Client: The target is a bacterial DNA-binding response regulator.

Target sequence: MNKLRIKPRTIALMDSHPLTLSGLSYLVKSIDTTCDIRMEETSLGRIAEGLMYQSVDILITDLHGSQETVAAGQEILQRLSLQFPQLIIVVYTLCNDADKLKKLLKFGNISLIARGESPVITDDLFRHALARKKVLSPLICCALAEPTEKNHRARLRLTQSEDEIIKYLLNGMSLSQIAELKNLSIKTVSAHKCNVMRKLHITTDAELFLQLKSGM

Starting minibinder: DDDDFDFDFDDEEFKAAKRLLKAVIYMALEFSAMEDTPETREIEKVLKRAMKALRKILDRYERRRR

In silico complex, binder last:
Amino acid sequence: MNKLRIKPRTIALMDSHPLTLSGLSYLVKSIDTTCDIRMEETSLGRIAEGLMYQSVDILITDLHGSQETVAAGQEILQRLSLQFPQLIIVVYTLCNDADKLKKLLKFGNISLIARGESPVITDDLFRHALARKKVLSPLICCALAEPTEKNHRARLRLTQSEDEIIKYLLNGMSLSQIAELKNLSIKTVSAHKCNVMRKLHITTDAELFLQLKSGM
Amino acid sequence: DDDDFDFDFDDEEFKAAKRLLKAVIYMALEFSAMEDTPETREIEKVLKRAMKALRKILDRYERRRR
């Protein structure tokens, strides 16, 4: 009985950190020893150049390399996705910016794996990705879910006055100082603060500073 | 029984080497988030050497199974 000859997966790796490139190389080989790693680069621009001269089956990459901005890297990834529709792009990243990640998910050949996943989950996700299955890691699913999205939408519903009051509070001003600055009563300033806390589902000042500061 | 005993030891050594290599791989992947200091640079060198050495050990076991 002749077994089917399985063509080795050809792989390109991109990360700005050489240790990560080494780790990804060993990870890929530990999953499938026949994988052929054809490119290892520290920038997406150099990956894009290499793909003009040779094809690969799978690109494993961060959102940007050492020689491009985040925005430029995302533009290159989107261009590669459209230019090479058979290329599987696996983004392996620390990024948790839901808006950026949502834009990438609209492309059918882009998968997302979070660097913070446990070793067991990471291994499973890469096994699926190397089998040409689209993957989306659980941590990224959580980042796309409502806790950050709810806070973002609630902030968009703040009035201009409420937004200004919050900015002054984050700069360390007391309610009295804000009232003097805005020519408002302390009662009016406190009402704005309470309305913000209600809209954001926050019950303590510590929560308010923590959630709004962590957004920086 | 000697055949069972030898096979079980070889199999366990192969499984242990595989687990060790995976552990070191994931330490290396996790380590990329660390700040660049003399201490972390030394750990990076050790992790790279460990991955290489463990890969060589596994290659010898895999050749014996071919």

All structures and binding changes discussed here are computational predictions, unconfirmed by measurement.

Is it correct to say that the I25Y mutant outperforms the starting design in binding the target?

Consultant: No; it is predicted to underperform by a wide margin. Binder I25, in helix 1, rests against target Y26 and L27. With tyrosine there, the binder has no reliable placement on the target, perhaps because the ring is too large for the space. The starting design remains the parent.

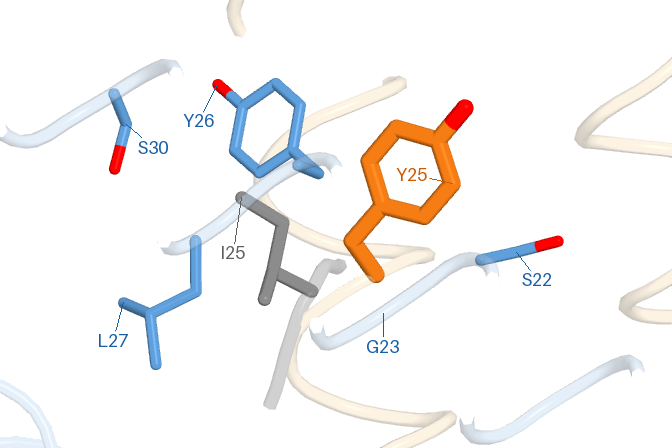
I25Y beside target Y26, L27 and S30, with the old side chain gray, the new one orange and target residues blue. These views use one predicted model apiece and draw its polar contacts as dashes; some don't hold up in repeat predictions, and the text doesn't count them.

Client: Gain, loss or no change from E44M?

Consultant: A large predicted loss. Binder E44, in helix 2, lies against target L19. Methionine might seem a natural partner for leucine, but the mutant's position on the target is uncertain, so contacts cannot explain the result. The parent stays.

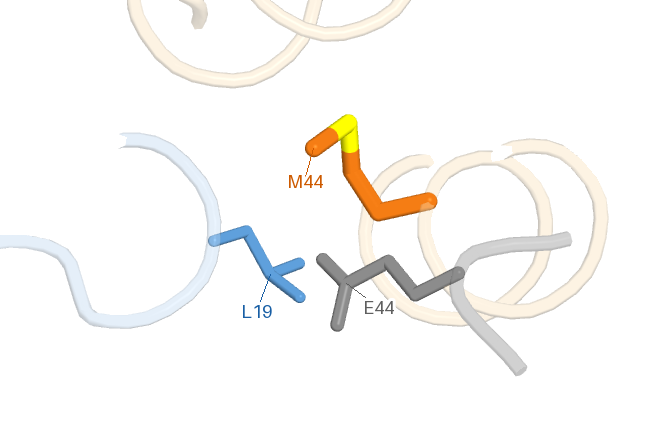
E44M beside target L19.

Client: Verdict on L29S?

Consultant: Strongly detrimental, as modelled. Binder L29, in helix 1, nestles among target T20, G23, L24 and Y92, where the glycine leaves room for an incoming side chain. The serine mutant has no dependable bound arrangement. A small polar residue probably leaves this largely hydrophobic hollow unfilled, and leucine is retained.

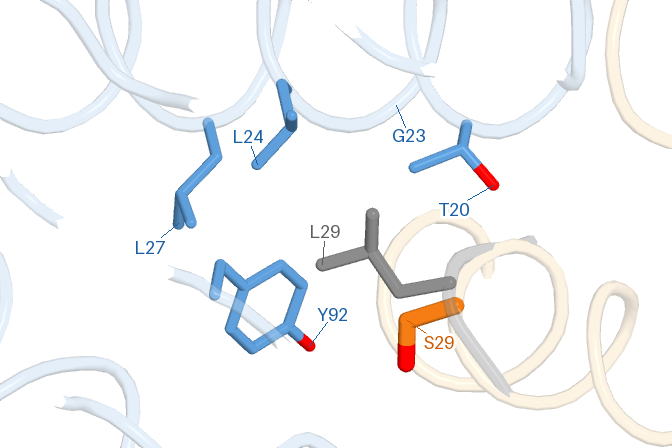
L29S, laid onto the parent's pose, with target T20, G23, L24 and Y92.

Client: Does E35P/E44G outperform the parent?

Consultant: Yes; it is predicted to bind better and becomes the new parent. Binder position 35, in the loop, makes no lasting target contact as either residue. G44 only grazes target L19, where glutamate rested, and binder K48 also loses its packing there. The contacts offer no clear reason for a gain. Proline may stiffen the loop, or glycine may ease crowding near L19, which would fit the poor result with methionine. Neither substitution can be credited alone.

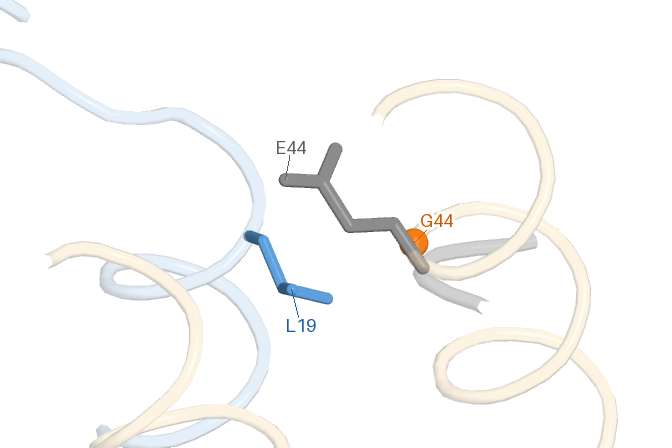
E44G beside target L19.

Client: Gain, loss or no change from L29M/E30L?

Consultant: A large computed loss, so neither is kept. Binder M29 retains leucine's contacts with target G23, L24 and Y92, trades T20 for L27, and hydrogen-bonds through its backbone to R115. Binder position 30 only brushes R115 before and after. Elsewhere, binder A28 gains a backbone hydrogen bond to target T20, binder Y26 loses its bond to the target D123 backbone, and binder M51 leaves target G23. The longer methionine may reseat the helix unfavorably, though E30L could also contribute.

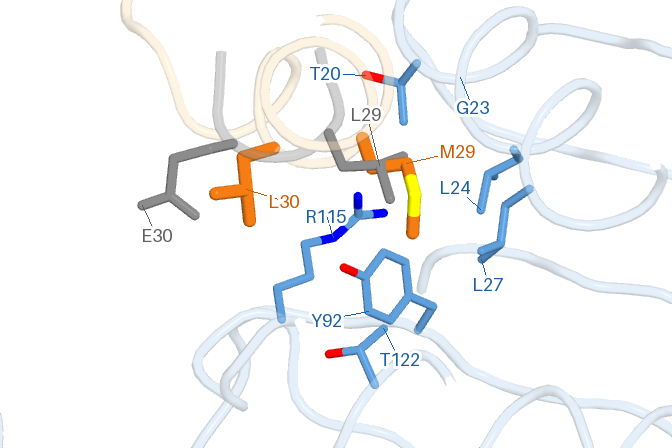
L29M/E30L with target T20, G23, L24, L27, Y92 and R115.

Client: Verdict on I25E/Y26Q?

Consultant: Predicted to be very detrimental, and the parent stands. Binder I25 covers target Y26 and L27, while the binder's own Y26 lies against target L27, P119 and T122 and hydrogen-bonds to the D123 backbone. The mutant cannot be placed with confidence. Two polar replacements probably strip away hydrophobic packing around target L27, but their separate effects are unknown.

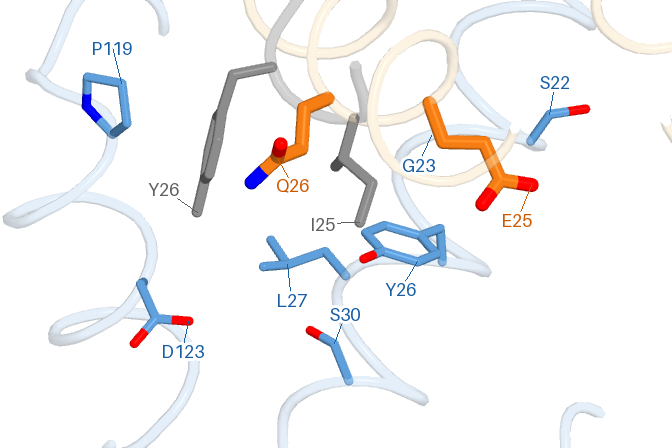
I25E/Y26Q with target Y26, L27, P119 and D123.

Client: Is it correct to say that F31L/S32N outperforms the parent?

Consultant: No; predicted performance is on par, and the pair is not carried forward. In helix 1, binder L31 meets target L19 as phenylalanine does. Binder S32 hydrogen-bonds to target T20 and R115, whereas N32 bonds to T20 and H17 and also leans on H17. Both positions may tolerate some variation, or the effects may cancel.

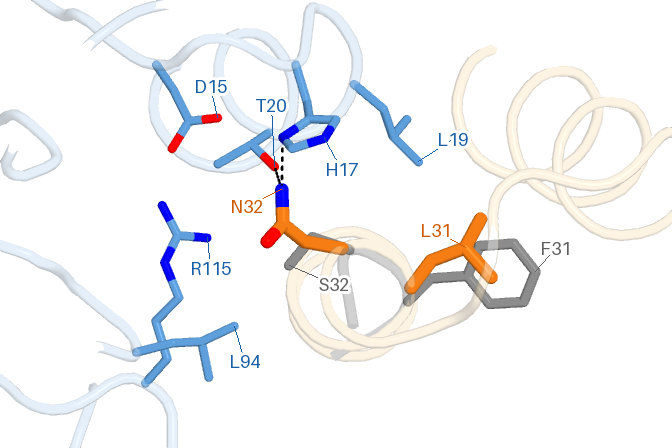
F31L/S32N, with the parent laid onto the new pose, near target H17, L19, T20 and R115.

Client: Gain, loss or no change from A33L?

Consultant: A predicted gain. Binder A33, in helix 1, scarcely reaches target L94. Leucine packs against both L94 and R115, and the backbone of binder L29 picks up a hydrogen bond to target R115. The larger side chain probably fills spare room, where the hydrocarbon stem of arginine can be a packing surface too. The parent now carries E35P/E44G/A33L.

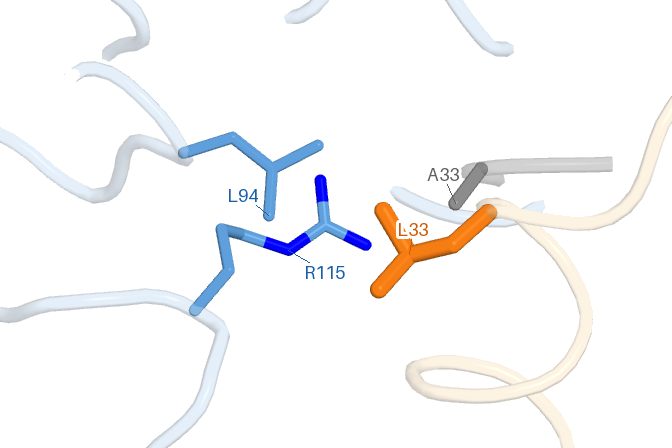
A33L beside target L94 and R115.

Client: Verdict on L33F/R55E?

Consultant: Strongly detrimental in the prediction, so both are dropped. Binder F33 still meets target L94 and R115, and E55, in helix 2, lies on target Y26 as arginine does. Binder Y26, however, leaves target L27 and gains a hydrogen bond to the P119 backbone. Binder S32 shifts its packing from target H17 to R115, and binder L29 loses its backbone bond to R115. The rigid ring may displace helix 1, or the charge reversal may be costly; this mutant cannot separate the two.

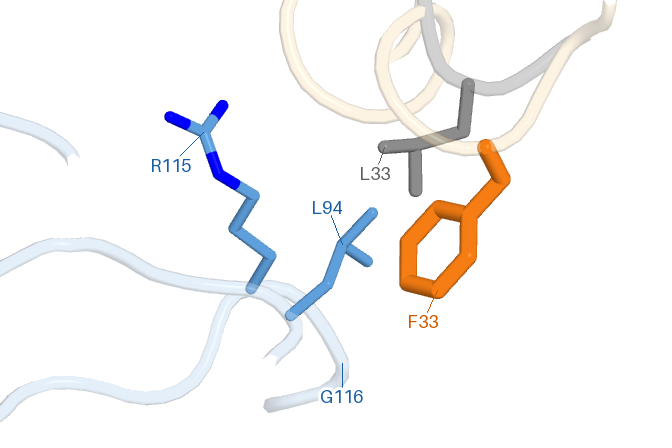
L33F with target L94, R115 and G116.

Client: Does S32A/K48V outperform the parent?

Consultant: Yes; it is expected to bind better, and both substitutions join the parent. Binder A32 keeps serine's packing against target H17, L19 and T20 while giving up the hydrogen bonds to T20 and R115. In helix 2, binder K48 rests on target S22, whereas V48 only skims L19 and S22. Serine's bonds may not repay the cost of removing water from its hydroxyl, and alanine favors a helix, but losing the lysine could matter as well.

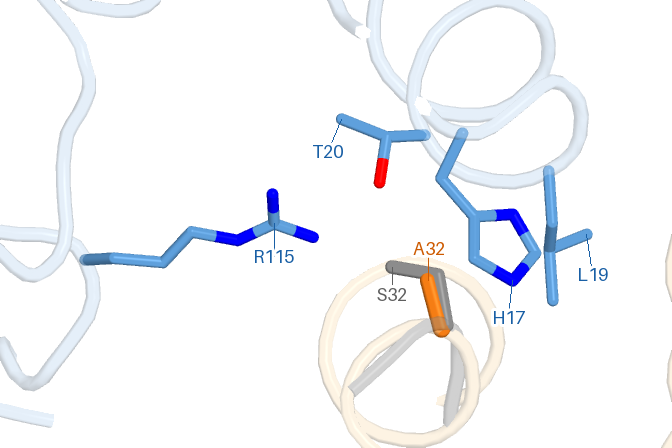
S32A, with the previous parent laid onto the new pose, near target H17, L19, T20 and R115.

Client: Gain, loss or no change from L21K?

Consultant: A large modelled loss, and leucine stays. Binder position 21, in helix 1, makes only glancing contact with target S30 as either residue, so the interface does not explain it. Leucine may support the binder's own fold, or added positive charge may be unwelcome in an already basic stretch.

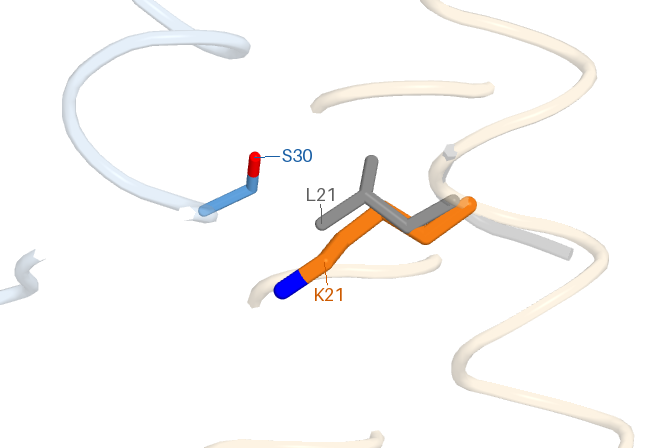
L21K beside target S30.

Client: Verdict on L21I/L33I?

Consultant: Predicted to be detrimental, leaving the parent unchanged. The faint contact at binder position 21 moves from target S30 to Y26, while binder I33 keeps target L94 and R115. Binder Y26 gains a hydrogen bond to target D123, and binder K22 loses one to target S30. Isoleucine branches next to the backbone and suits helices less well than leucine, which could matter at either site.

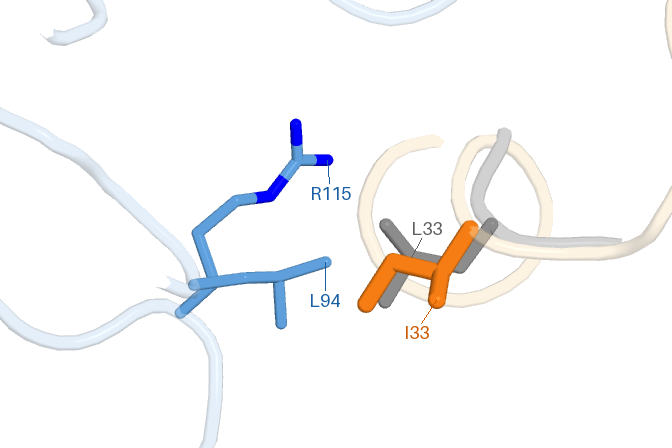
L33I beside target L94 and R115.

Client: Is it correct to say that E62R/R64A outperforms the parent?

Consultant: No; computed binding is about the same, so neither is adopted. Both sit near the end of helix 2. Binder position 62 just brushes target T33 with either charge, and position 64 has no persistent target contact before or after. This end seems to contribute little.

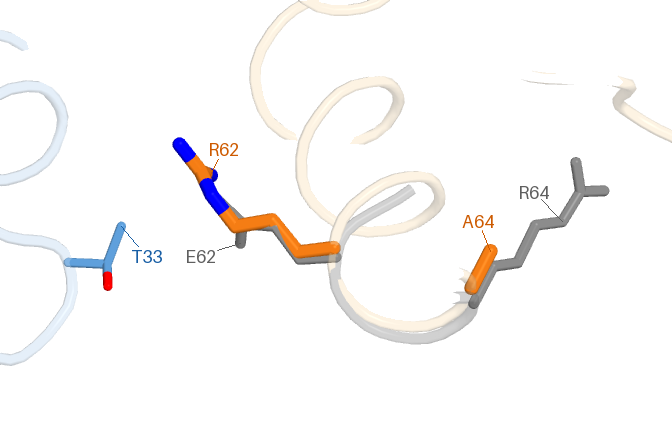
E62R/R64A with target T33.

Client: Gain, loss or no change from R55N/E62R?

Consultant: Essentially no predicted change, and the parent is kept. Binder N55 preserves arginine's contact with target Y26, and binder R62 settles against target T33, which glutamate hardly reaches. That closer contact brings no evident benefit, and a positive charge at position 55 appears dispensable, at least in this pairing.

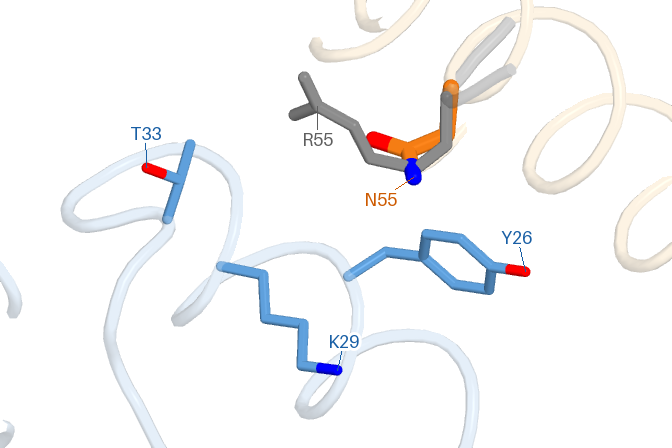
R55N with target Y26, K29 and T33.

Client: Verdict on L29V/E62K?

Consultant: Highly detrimental, as computed, and neither is retained. Binder L29 fits against target T20, G23 and L24, with a backbone bond to R115, while binder E62 only grazes target T33. No trustworthy bound position emerges for the mutant. Valine is the likelier cause: it is shorter than leucine, and other mutants tolerate a positive charge at position 62.

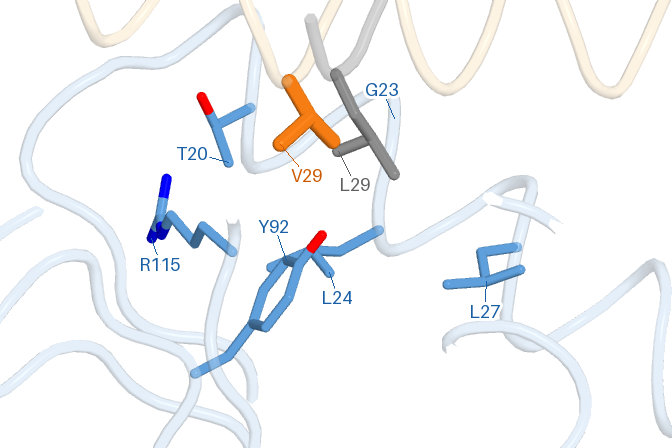
L29V with target T20, G23, L24, Y92 and R115.

Client: Does I25Y/A28W outperform the parent?

Consultant: No; it is predicted to fall far short, and the parent stands. Binder I25 sits against target Y26 and L27, and binder A28, a helical turn along, against target L19. With both aromatic rings present, the placement becomes unreliable, plausibly through crowding. I25Y alone is already damaging in the starting design, so this says little about tryptophan itself.

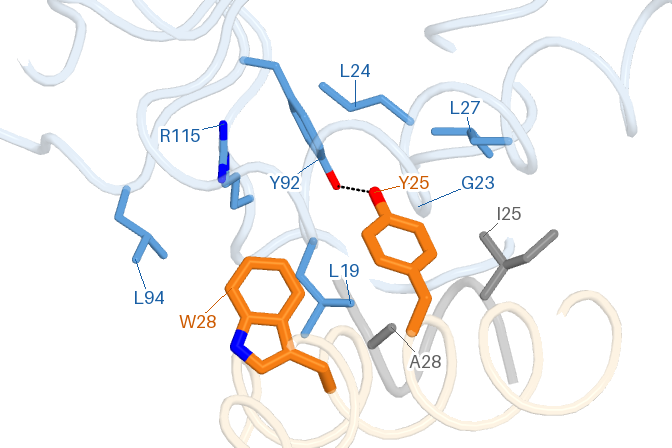
I25Y/A28W with target L19, G23, L24, L27 and Y92.

Client: Gain, loss or no change from I25A?

Consultant: A large predicted loss, so isoleucine stays. Binder A25 still touches target L27 but no longer reaches target Y26, which binder L21 now contacts. Binder K22 gains packing against target D123 but loses its hydrogen bond to S30, and binder Y26 gains a bond to the target P119 backbone. These adjustments apparently cannot replace the missing bulk. Taken with the tyrosine and glutamate mutants, this suggests a need for a medium-sized hydrophobic side chain.

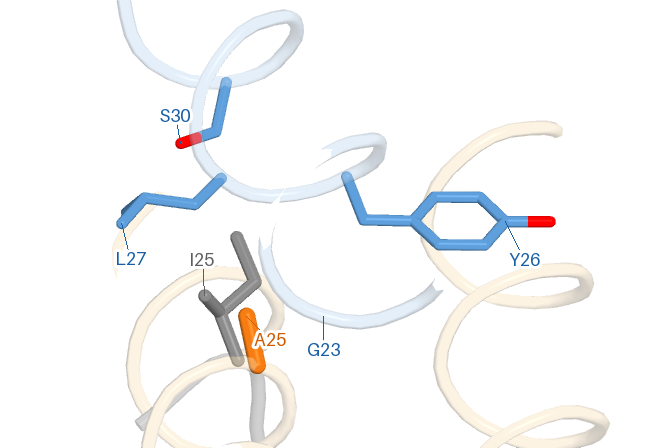
I25A with target G23, Y26, L27 and S30.

Client: Which design comes out best overall?

Consultant: The one carrying S32A/A33L/E35P/E44G/K48V. It is predicted to bind far better than the start, with a confidently modelled interface.

Final sequence: DDDDFDFDFDDEEFKAAKRLLKAVIYMALEFALMPDTPETREIGKVLVRAMKALRKILDRYERRRR

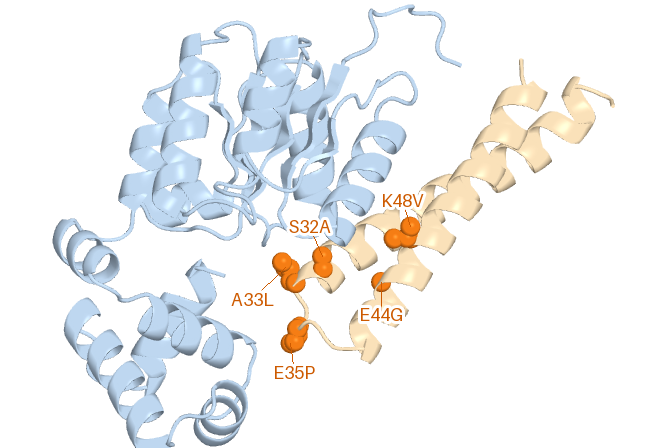
The whole final complex, with the target pale blue, the binder pale orange and side chains that differ from the start as orange spheres.

Client: What does this target want from a binder?

Consultant: The predictions favor a helix with a closely fitted hydrophobic face. At its center are binder I25, against target Y26 and L27, and binder L29, over target T20, G23 and L24. Leucine at binder position 33 extends that face to target L94 and R115, the only gain traced to a single substitution.

Around these, binder Y26 lays an aromatic ring on target L27, P119 and T122 and bonds to the D123 backbone. Binder A28, F31 and A32 cover target L19, and position 32 appears not to need side-chain hydrogen bonds. Binder K22 forms a salt bridge with target D123 and a hydrogen bond to S30, although it sits near the like-charged R127. From helix 2, binder M51 and R55 meet target Y26. The roles of binder K22 and M51 rest on modelled contacts alone.

On the binder, the predictions argue against shrinking position 25 or making it aromatic, replacing leucine at 29, and placing lysine at 21 or methionine at 44. Paired substitutions add caution about polar residues at 25 and 26 and about phenylalanine or isoleucine at 33, while charge changes at the end of helix 2 offer little. They favor medium-sized aliphatic side chains at 25, 29 and 33, with small residues at 32 and 44 beside target L19.